The target was tRNA (adenine(22)-N(1))-methyltransferase from Lactobacillaceae.

Target sequence: MDSIHLSPRLAAVASFVPKGARLADIGSDHAYLPANLLINNKISFAIAGEVAKGPYENAQHEIVRRSLTTQLEARLANGLAAIKDEDHIDTVTIAGMGGVLITDILEAGFSKAKRFETLILQPNTDEHIVRTWLNNHQYKINDEVIEQEDNHFYEIMVATEGTQSLSSLDKKFGPVLRKQKTSVFVAKWQKELDRIDTIFENLEFAGKADSPIYQEWKNKYQQIQEVIK

Starting minibinder sequence: MSEIEKTKEKLEELVEEISELLEQFKEAVENGDKERMRELFKQYMKIMNEFLDAYEEAGKAPELAEVFEEFMEKNTPFRDLVRAQ

Backbone model:
Amino acid sequence: MDSIHLSPRLAAVASFVPKGARLADIGSDHAYLPANLLINNKISFAIAGEVAKGPYENAQHEIVRRSLTTQLEARLANGLAAIKDEDHIDTVTIAGMGGVLITDILEAGFSKAKRFETLILQPNTDEHIVRTWLNNHQYKINDEVIEQEDNHFYEIMVATEGTQSLSSLDKKFGPVLRKQKTSVFVAKWQKELDRIDTIFENLEFAGKADSPIYQEWKNKYQQIQEVIK
Amino acid sequence: MSEIEKTKEKLEELVEEISELLEQFKEAVENGDKERMRELFKQYMKIMNEFLDAYEEAGKAPELAEVFEEFMEKNTPFRDLVRAQ
Repeated sequence: MDSIHLSPRLAAVASFVPKGARLADIGSDHAYLPANLLINNKISFAIAGEVAKGPYENAQHEIVRRSLTTQLEARLANGLAAIKDEDHIDTVTIAGMGGVLITDILEAGFSKAKRFETLILQPNTDEHIVRTWLNNHQYKINDEVIEQEDNHFYEIMVATEGTQSLSSLDKKFGPVLRKQKTSVFVAKWQKELDRIDTIFENLEFAGKADSPIYQEWKNKYQQIQEVIK
Repeated sequence: MSEIEKTKEKLEELVEEISELLEQFKEAVENGDKERMRELFKQYMKIMNEFLDAYEEAGKAPELAEVFEEFMEKNTPFRDLVRAQ
């Protein structure tokens, strides 16, 4: 993967960035995402934010290598502190992080009145925490996609300012994803059902089929079956 | 260290014990040592009970989900090996 050829995961994130956006990519690492968008003329200005010196230097090297020094700025800063009011950032991407870290970054910015028209988020874990945060902070999820790479599934959420009512099922499975029921979405949750079958077998082997733990997993199993049917 | 973190460390120890038990059971099978196999199965049941009791006492806290799943994954080869006997 590089600035010309993004991974399927990052290409999906890039596809959601509005044409003409002023972008900040938080935790950009090599700046491949913002560089790709600039090279393709989808946007004209971006910030690559990094908290650590190594990833920051990686981004700097890519900016220079691609002759983007007037359009793309790497900044060594913690989360949304990379963004200043004079940047006029309207779109923020945060990808390749756990959902708890993503919400910590967003919450720190929210407490300082930093709000953006568009958030494009790709949590590696705890997707329900991210959806809950958005629902509680006047963001609505306009779109979602799920991508598969090897044995990993990546959910991507596009949120804009607005109010939305999300059910517990919407937060867990995705309000857009669970309605679309793409083959990748079904594959993710079928993999989880297969994993739960193994848990049933091991609990049964241990004589624990009547246990509260077994019933809890049975309830989880039935919920997933209902969602993907 | 919080109470959940202490529980997590205990559960991680039990994950290691299951892995060690599998290797000892493989050796007992290779040697045809049926008395050792029975002894190791009793240890397995004790480890499983300890794990599930501790996990339940901690309220099945979300922080323990990863170690629970790892424990269940480690059980599978032991279960399969016992069934083959």

All structures and binding effects were predicted computationally, and none was measured.

## Design 1: F25G

In the presence of F25G, predicted binding appeared enhanced over the starting binder. Neither phenylalanine nor glycine at this helix 1 position made steady contact with the target. Binder Glu56 gained packing against target Ile213, but the contacts offered no direct explanation. This design became the template, the best so far and the basis for further replacements.

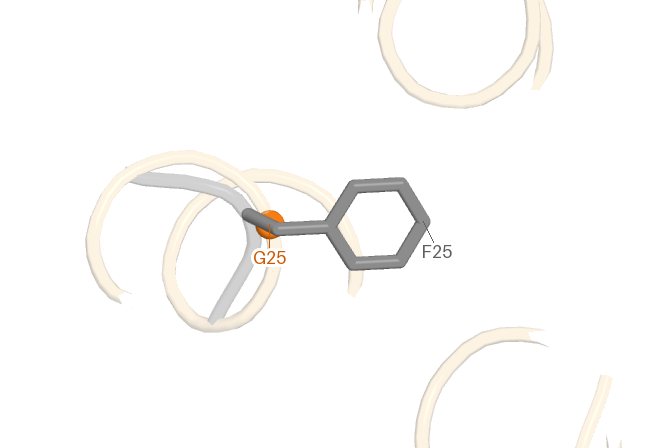
F25G, with the old side chain gray and the new residue orange; target residues, otherwise blue, are too distant to appear. Each close-up shows one of several predicted models, with close polar atoms joined by dashes; the description keeps to bonds found in a majority of the models.

## Design 2: F41Y and M72I

For F41Y with M72I, the prediction was greatly reduced binding. In the template, Phe41 lay against target Phe205, while Met72 contacted target Ile199 and Leu203 and made a backbone hydrogen bond with Asn202. The altered binder could not be placed reliably, leaving the cause unresolved, and both replacements were discarded.

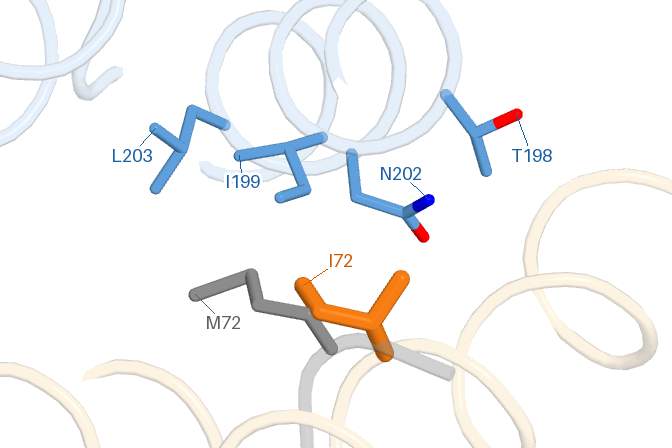
M72I with target Thr198, Ile199, Asn202 and Leu203.

## Design 3: M45L and D80K

The binder was changed by M45L and D80K, and predicted binding improved. Leu45 in helix 2 rested on target Ala206 as methionine had, and position 80 in helix 3 had no lasting target contact with either charge. The contacts did not explain the gain. Both replacements entered the template.

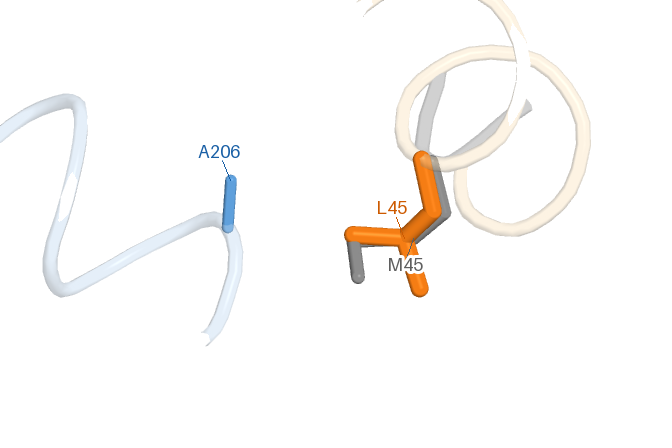
M45L beside target Ala206.

## Design 4: K60M and A65D

Tighter binding was computed for K60M with A65D. In the binder's loop, Met60 gave up lysine's salt bridge to target Glu216 but packed against Pro212 and Ile213 as well as Glu216. In helix 3, Asp65 reached target Trp217 and formed a salt bridge with Lys220, where alanine had lacked a steady partner. Binder Tyr55 also gained a hydrogen bond to target Trp217. Broader nonpolar packing or the new polar contacts may have helped, and both replacements were kept.

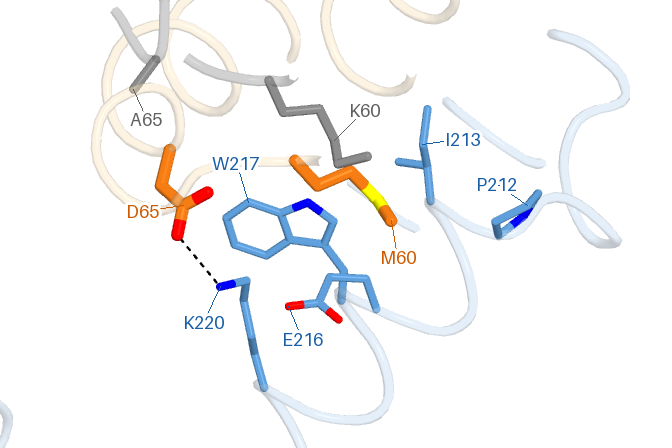
K60M and A65D with target Pro212, Ile213, Glu216, Trp217 and Lys220.

## Design 5: N75A

N75A made for a better predicted binder. Asn75 in helix 3 had packed against target Asn202, which alanine only grazed. Binder Met72 and Arg79 now packed against Asn202, suggesting that the smaller side chain let its neighbours settle closer. Although binder Asn49 lost its hydrogen bond to target Lys208, Ala75 was carried forward.

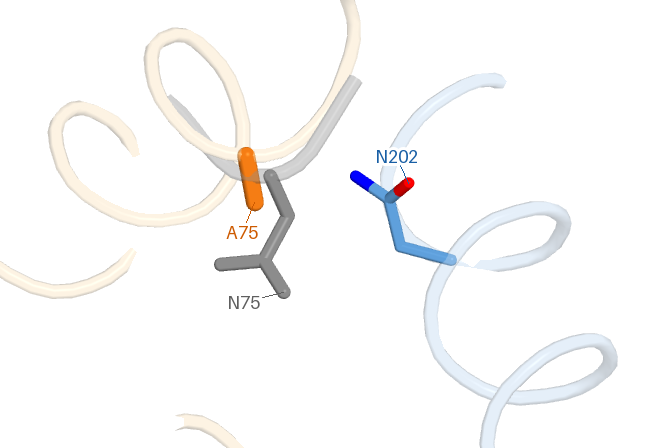
N75A beside target Asn202.

## Design 6: F68V and E73L

Modelling suggested that F68V with E73L hardly affected recognition of the target. In helix 3, Phe68 had touched target Ile199, Ile213 and Trp217, whereas the smaller valine reached only Trp217. Leu73 could not maintain glutamate's salt bridge to target Arg195. These losses carried no evident net cost, but the template was retained.

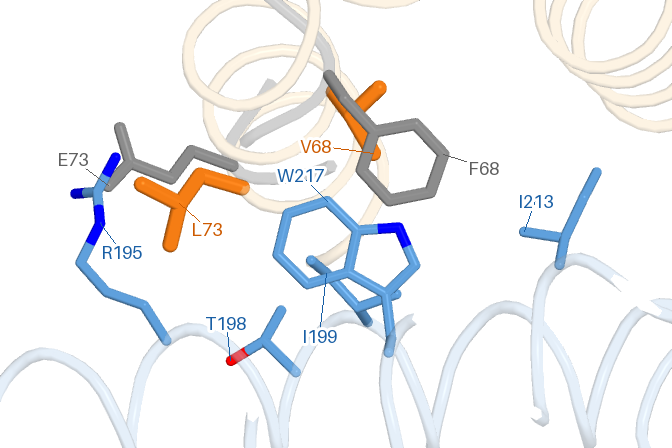
F68V and E73L with target Arg195, Thr198, Ile199, Ile213 and Trp217.

## Design 7: E73F and R79M

With E73F and R79M present, predicted binding appeared essentially unaffected. Binder position 73 again lost its salt bridge. Met79, further along helix 3, still lay against target Glu201 and Phe205, but lacked arginine's salt bridge to Glu201 and hydrogen bond to Asn202. A new hydrogen bond from binder Tyr44 to Asn202 may have compensated. Neither replacement was kept.

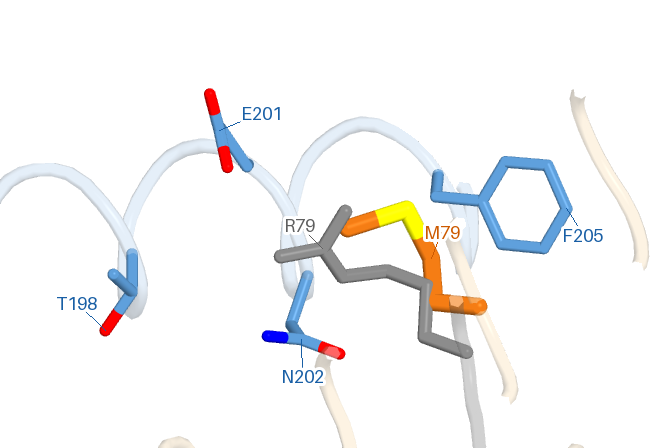
R79M with target Thr198, Glu201, Asn202 and Phe205.

## Design 8: E66I and E73Y

For E66I with E73Y, the prediction was little change in binding. Ile66 in helix 3 removed a negative charge near target Asp126, while Tyr73 forfeited the salt bridge to target Arg195. The effects may have cancelled or both been small, and the template stood.

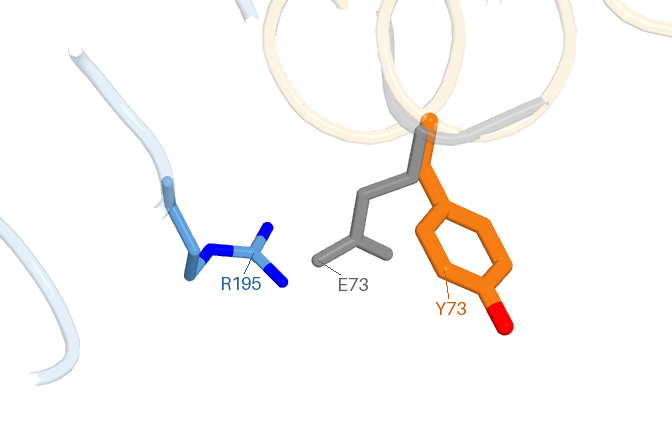
E73Y with target Arg195.

## Design 9: E66K

The binder was changed by E66K alone, with no appreciable effect on predicted binding. Lysine removed the like-charge pairing with target Asp126 but found no steady partner, suggesting that this repulsion mattered little. It was not adopted.

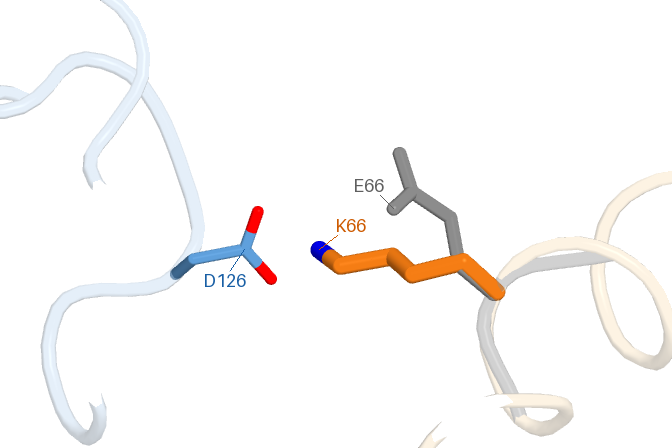
E66K with target Asp126.

## Design 10: L45P and E69D

Weaker binding was computed for L45P with E69D. Pro45 still touched target Ala206, but proline lacks a backbone amide hydrogen and may have disturbed helix 2. In helix 3, the shorter Asp69 kept the salt bridge to target Arg195 while losing glutamate's packing against Arg195 and Trp217. Either could have been responsible, and both were dropped.

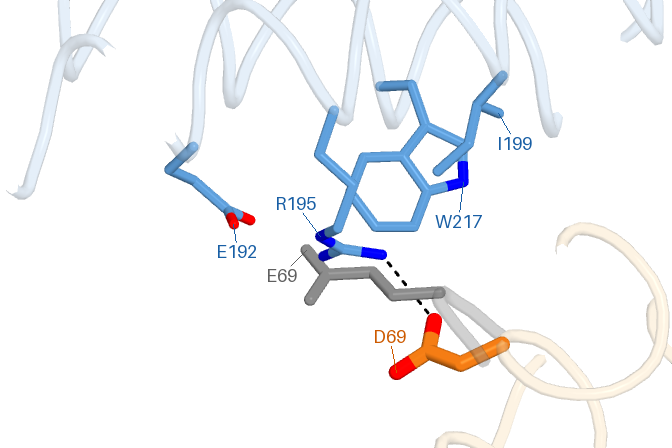
E69D with target Glu192, Arg195, Ile199 and Trp217.

## Design 11: F68I and E69L

Together, F68I and E69L made for a better predicted binder. Ile68 held target Ile199 and Trp217 but no longer reached Ile213. Leu69 surrendered the salt bridge to target Arg195, removed a like charge near Glu192, and added Ile196 and Ile199 to its packing partners. Binder Glu66 now paired with Arg195. Leucine plausibly suited this largely nonpolar patch, although its effect was not isolated. Both replacements joined the template.

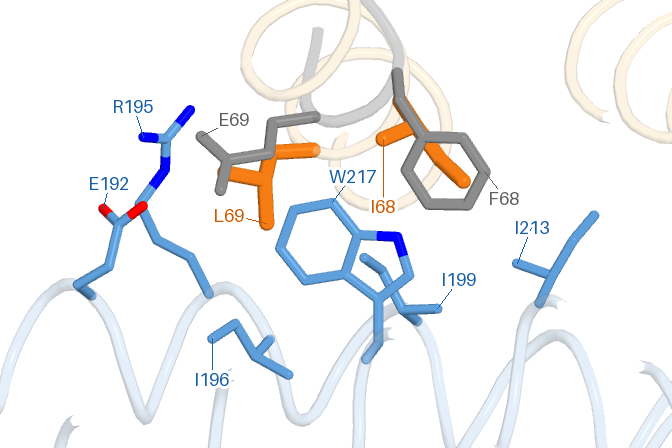
F68I and E69L with target Glu192, Arg195, Ile196, Ile199, Ile213 and Trp217.

## Design 12: R79L

Modelling suggested that R79L left recognition about the same. Leucine preserved packing against target Glu201, Asn202 and Phe205 without arginine's salt bridge or hydrogen bond. As with methionine earlier, nonpolar contact seemed sufficient here. The template kept Arg79.

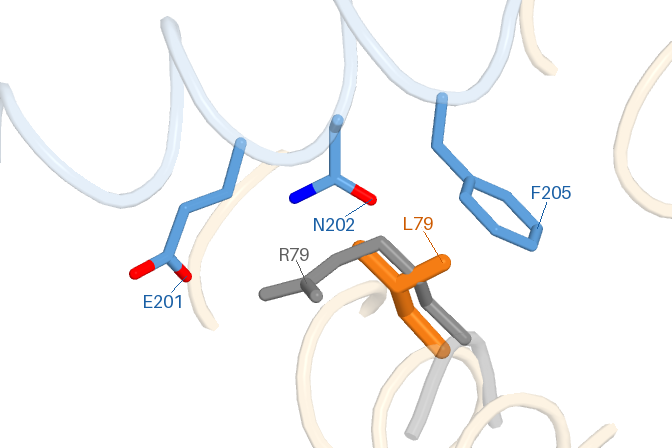
R79L with target Glu201, Asn202 and Phe205.

## Design 13: E56V and R83E

In the presence of E56V and R83E, modelled binding appeared largely unaffected. Val56 in helix 2 retained target Ile213 but lost Pro212. Position 83 in helix 3 touched target Phe205 with either charge, presumably through the side chain's hydrocarbon portion. Neither replacement was adopted.

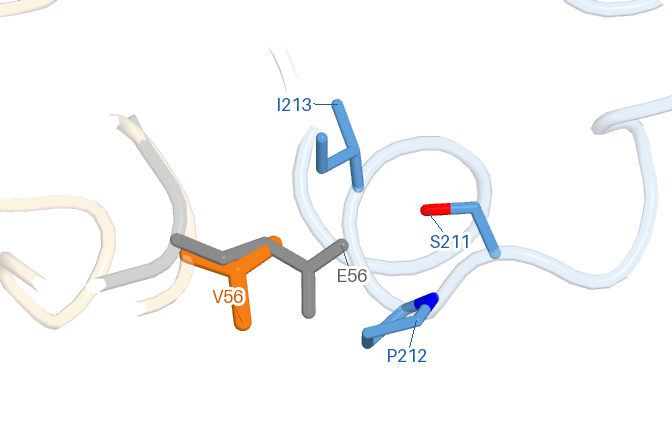
E56V with target Ser211, Pro212 and Ile213.

## Design 14: M48D and M60Q

For M48D with M60Q, the prediction was sharply reduced binding. Asp48 in helix 2 exchanged methionine's packing against target Asn202 for a hydrogen bond, while Gln60 lost target Pro212 and Ile213, keeping only Glu216. Binder Leu52 also parted from Ile213. Partial burial of a charge and lost nonpolar contact may have outweighed a new salt bridge between binder Glu56 and target Lys208. The pair was rejected.

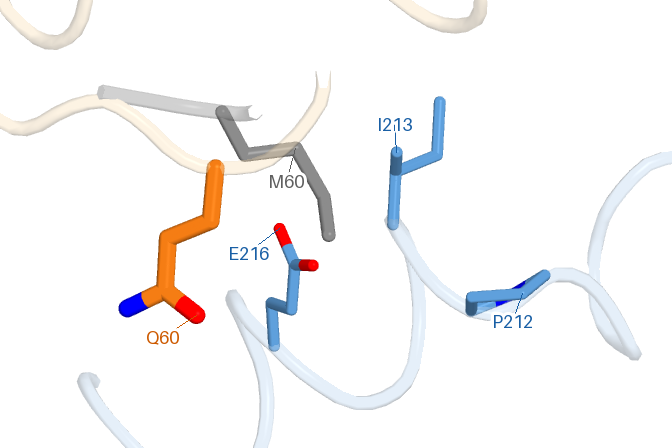
M60Q with target Pro212, Ile213 and Glu216.

## Design 15: N49Y and E70M

The binder was changed by N49Y and E70M, and little net effect on predicted binding followed. Asn49 in helix 2 had only brushed target Lys208, whereas tyrosine packed against it and hydrogen-bonded to the Ala206 backbone. Position 70 in helix 3 remained marginal to target Arg195. The added contacts brought no evident benefit, and the template was unchanged.

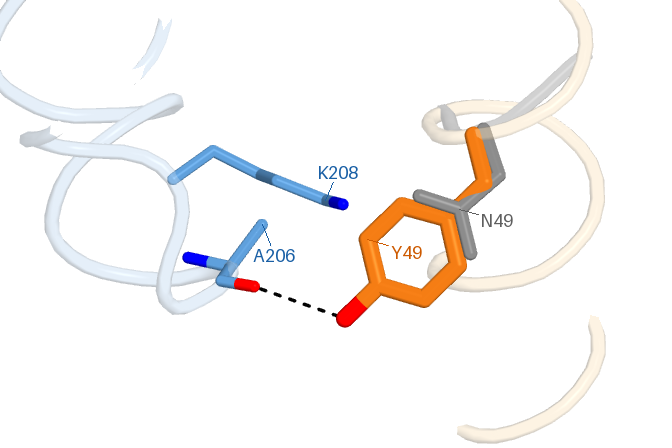
N49Y with target Ala206 and Lys208.

## Design 16: A75E

Weaker binding was computed for A75E. Unlike alanine, glutamate packed against target Asn202 and hydrogen-bonded to it, but binder Tyr44 lost its own bond to that residue. As with the original asparagine, a larger polar side chain may have competed with its neighbours. Ala75 was retained.

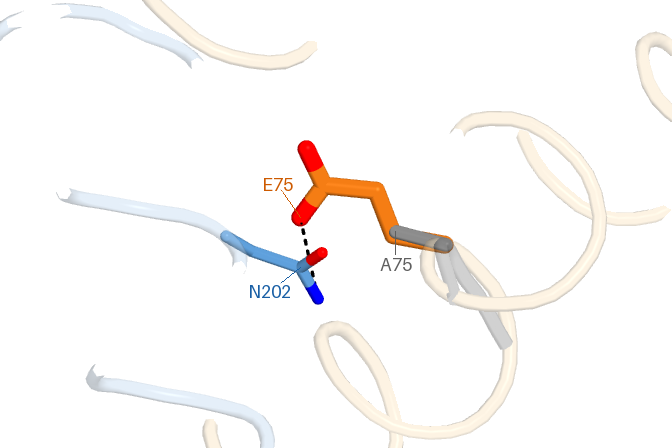
A75E beside target Asn202.

## Design 17: M72L and A75T

M72L with A75T made for a much worse predicted binder. Leu72 kept target Ile199, Leu203 and the backbone hydrogen bond, but lost methionine's packing against Thr198 and Asn202. Thr75, like alanine, scarcely reached Asn202, with which binder Tyr44 and Met48 lost their interactions. Branched side chains may have fitted poorly here, though their effects could not be separated. Neither was kept.

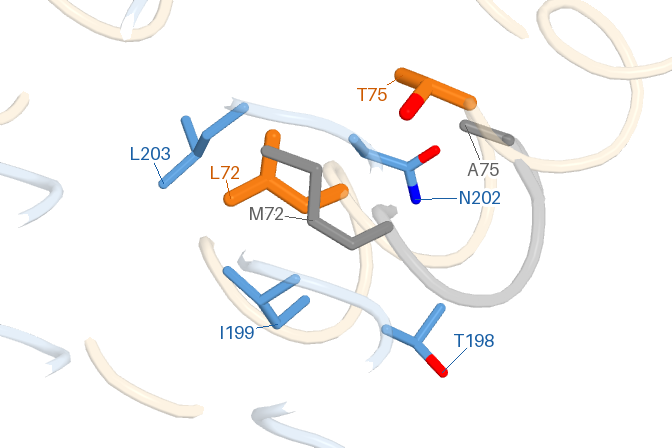
M72L and A75T with target Thr198, Ile199, Asn202 and Leu203.

## Design 18: R83Q

Modelling suggested that R83Q had little effect on recognition. Glutamine lay against target Phe205 as arginine and glutamate had, again implying that charge was unimportant there. The template kept Arg83.

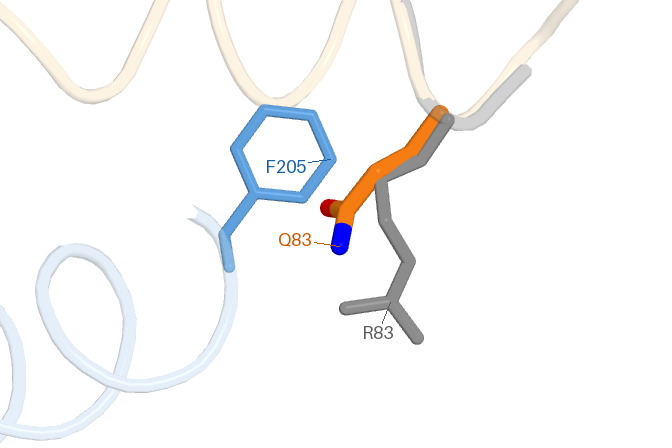
R83Q beside target Phe205.

## The final design and the target's preferences

Design 11 was the best overall, with predicted binding far better than that of the starting binder. It carried F25G, M45L, K60M, A65D, F68I, E69L, N75A and D80K.

Final sequence: MSEIEKTKEKLEELVEEISELLEQGKEAVENGDKERMRELFKQYLKIMNEFLDAYEEAGMAPELDEVILEFMEKATPFRKLVRAQ

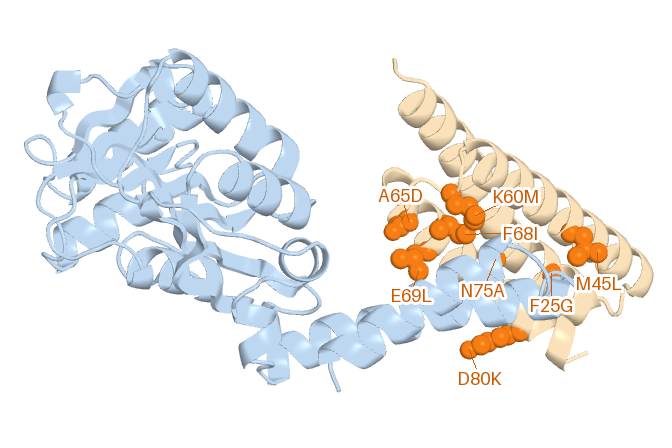
The final complex, with the target pale blue, the binder pale orange and side chains differing from the start as orange spheres.

The predictions favored a largely nonpolar binder face: Ile68, Leu69 and Met72 around target Ile199, with the first two also on Trp217, and Leu52, Tyr55 and Met60 around target Ile213. Binder Phe41, Tyr44 and Val82 covered target Phe205, and Leu45 met target Ala206. Polar contacts included binder Asp65 with target Lys220, and hydrogen bonds from binder Tyr44 and Thr76 to target Asn202, beside which a small alanine was preferred at position 75.

Binder positions 66, 73, 79 and 83 tolerated loss of their charges. The predictions disfavored larger polar residues at 75 and, on the evidence of paired replacements only, tyrosine at 41, proline at 45, aspartate at 48 or 69, glutamine at 60 and branched substitutes for Met72.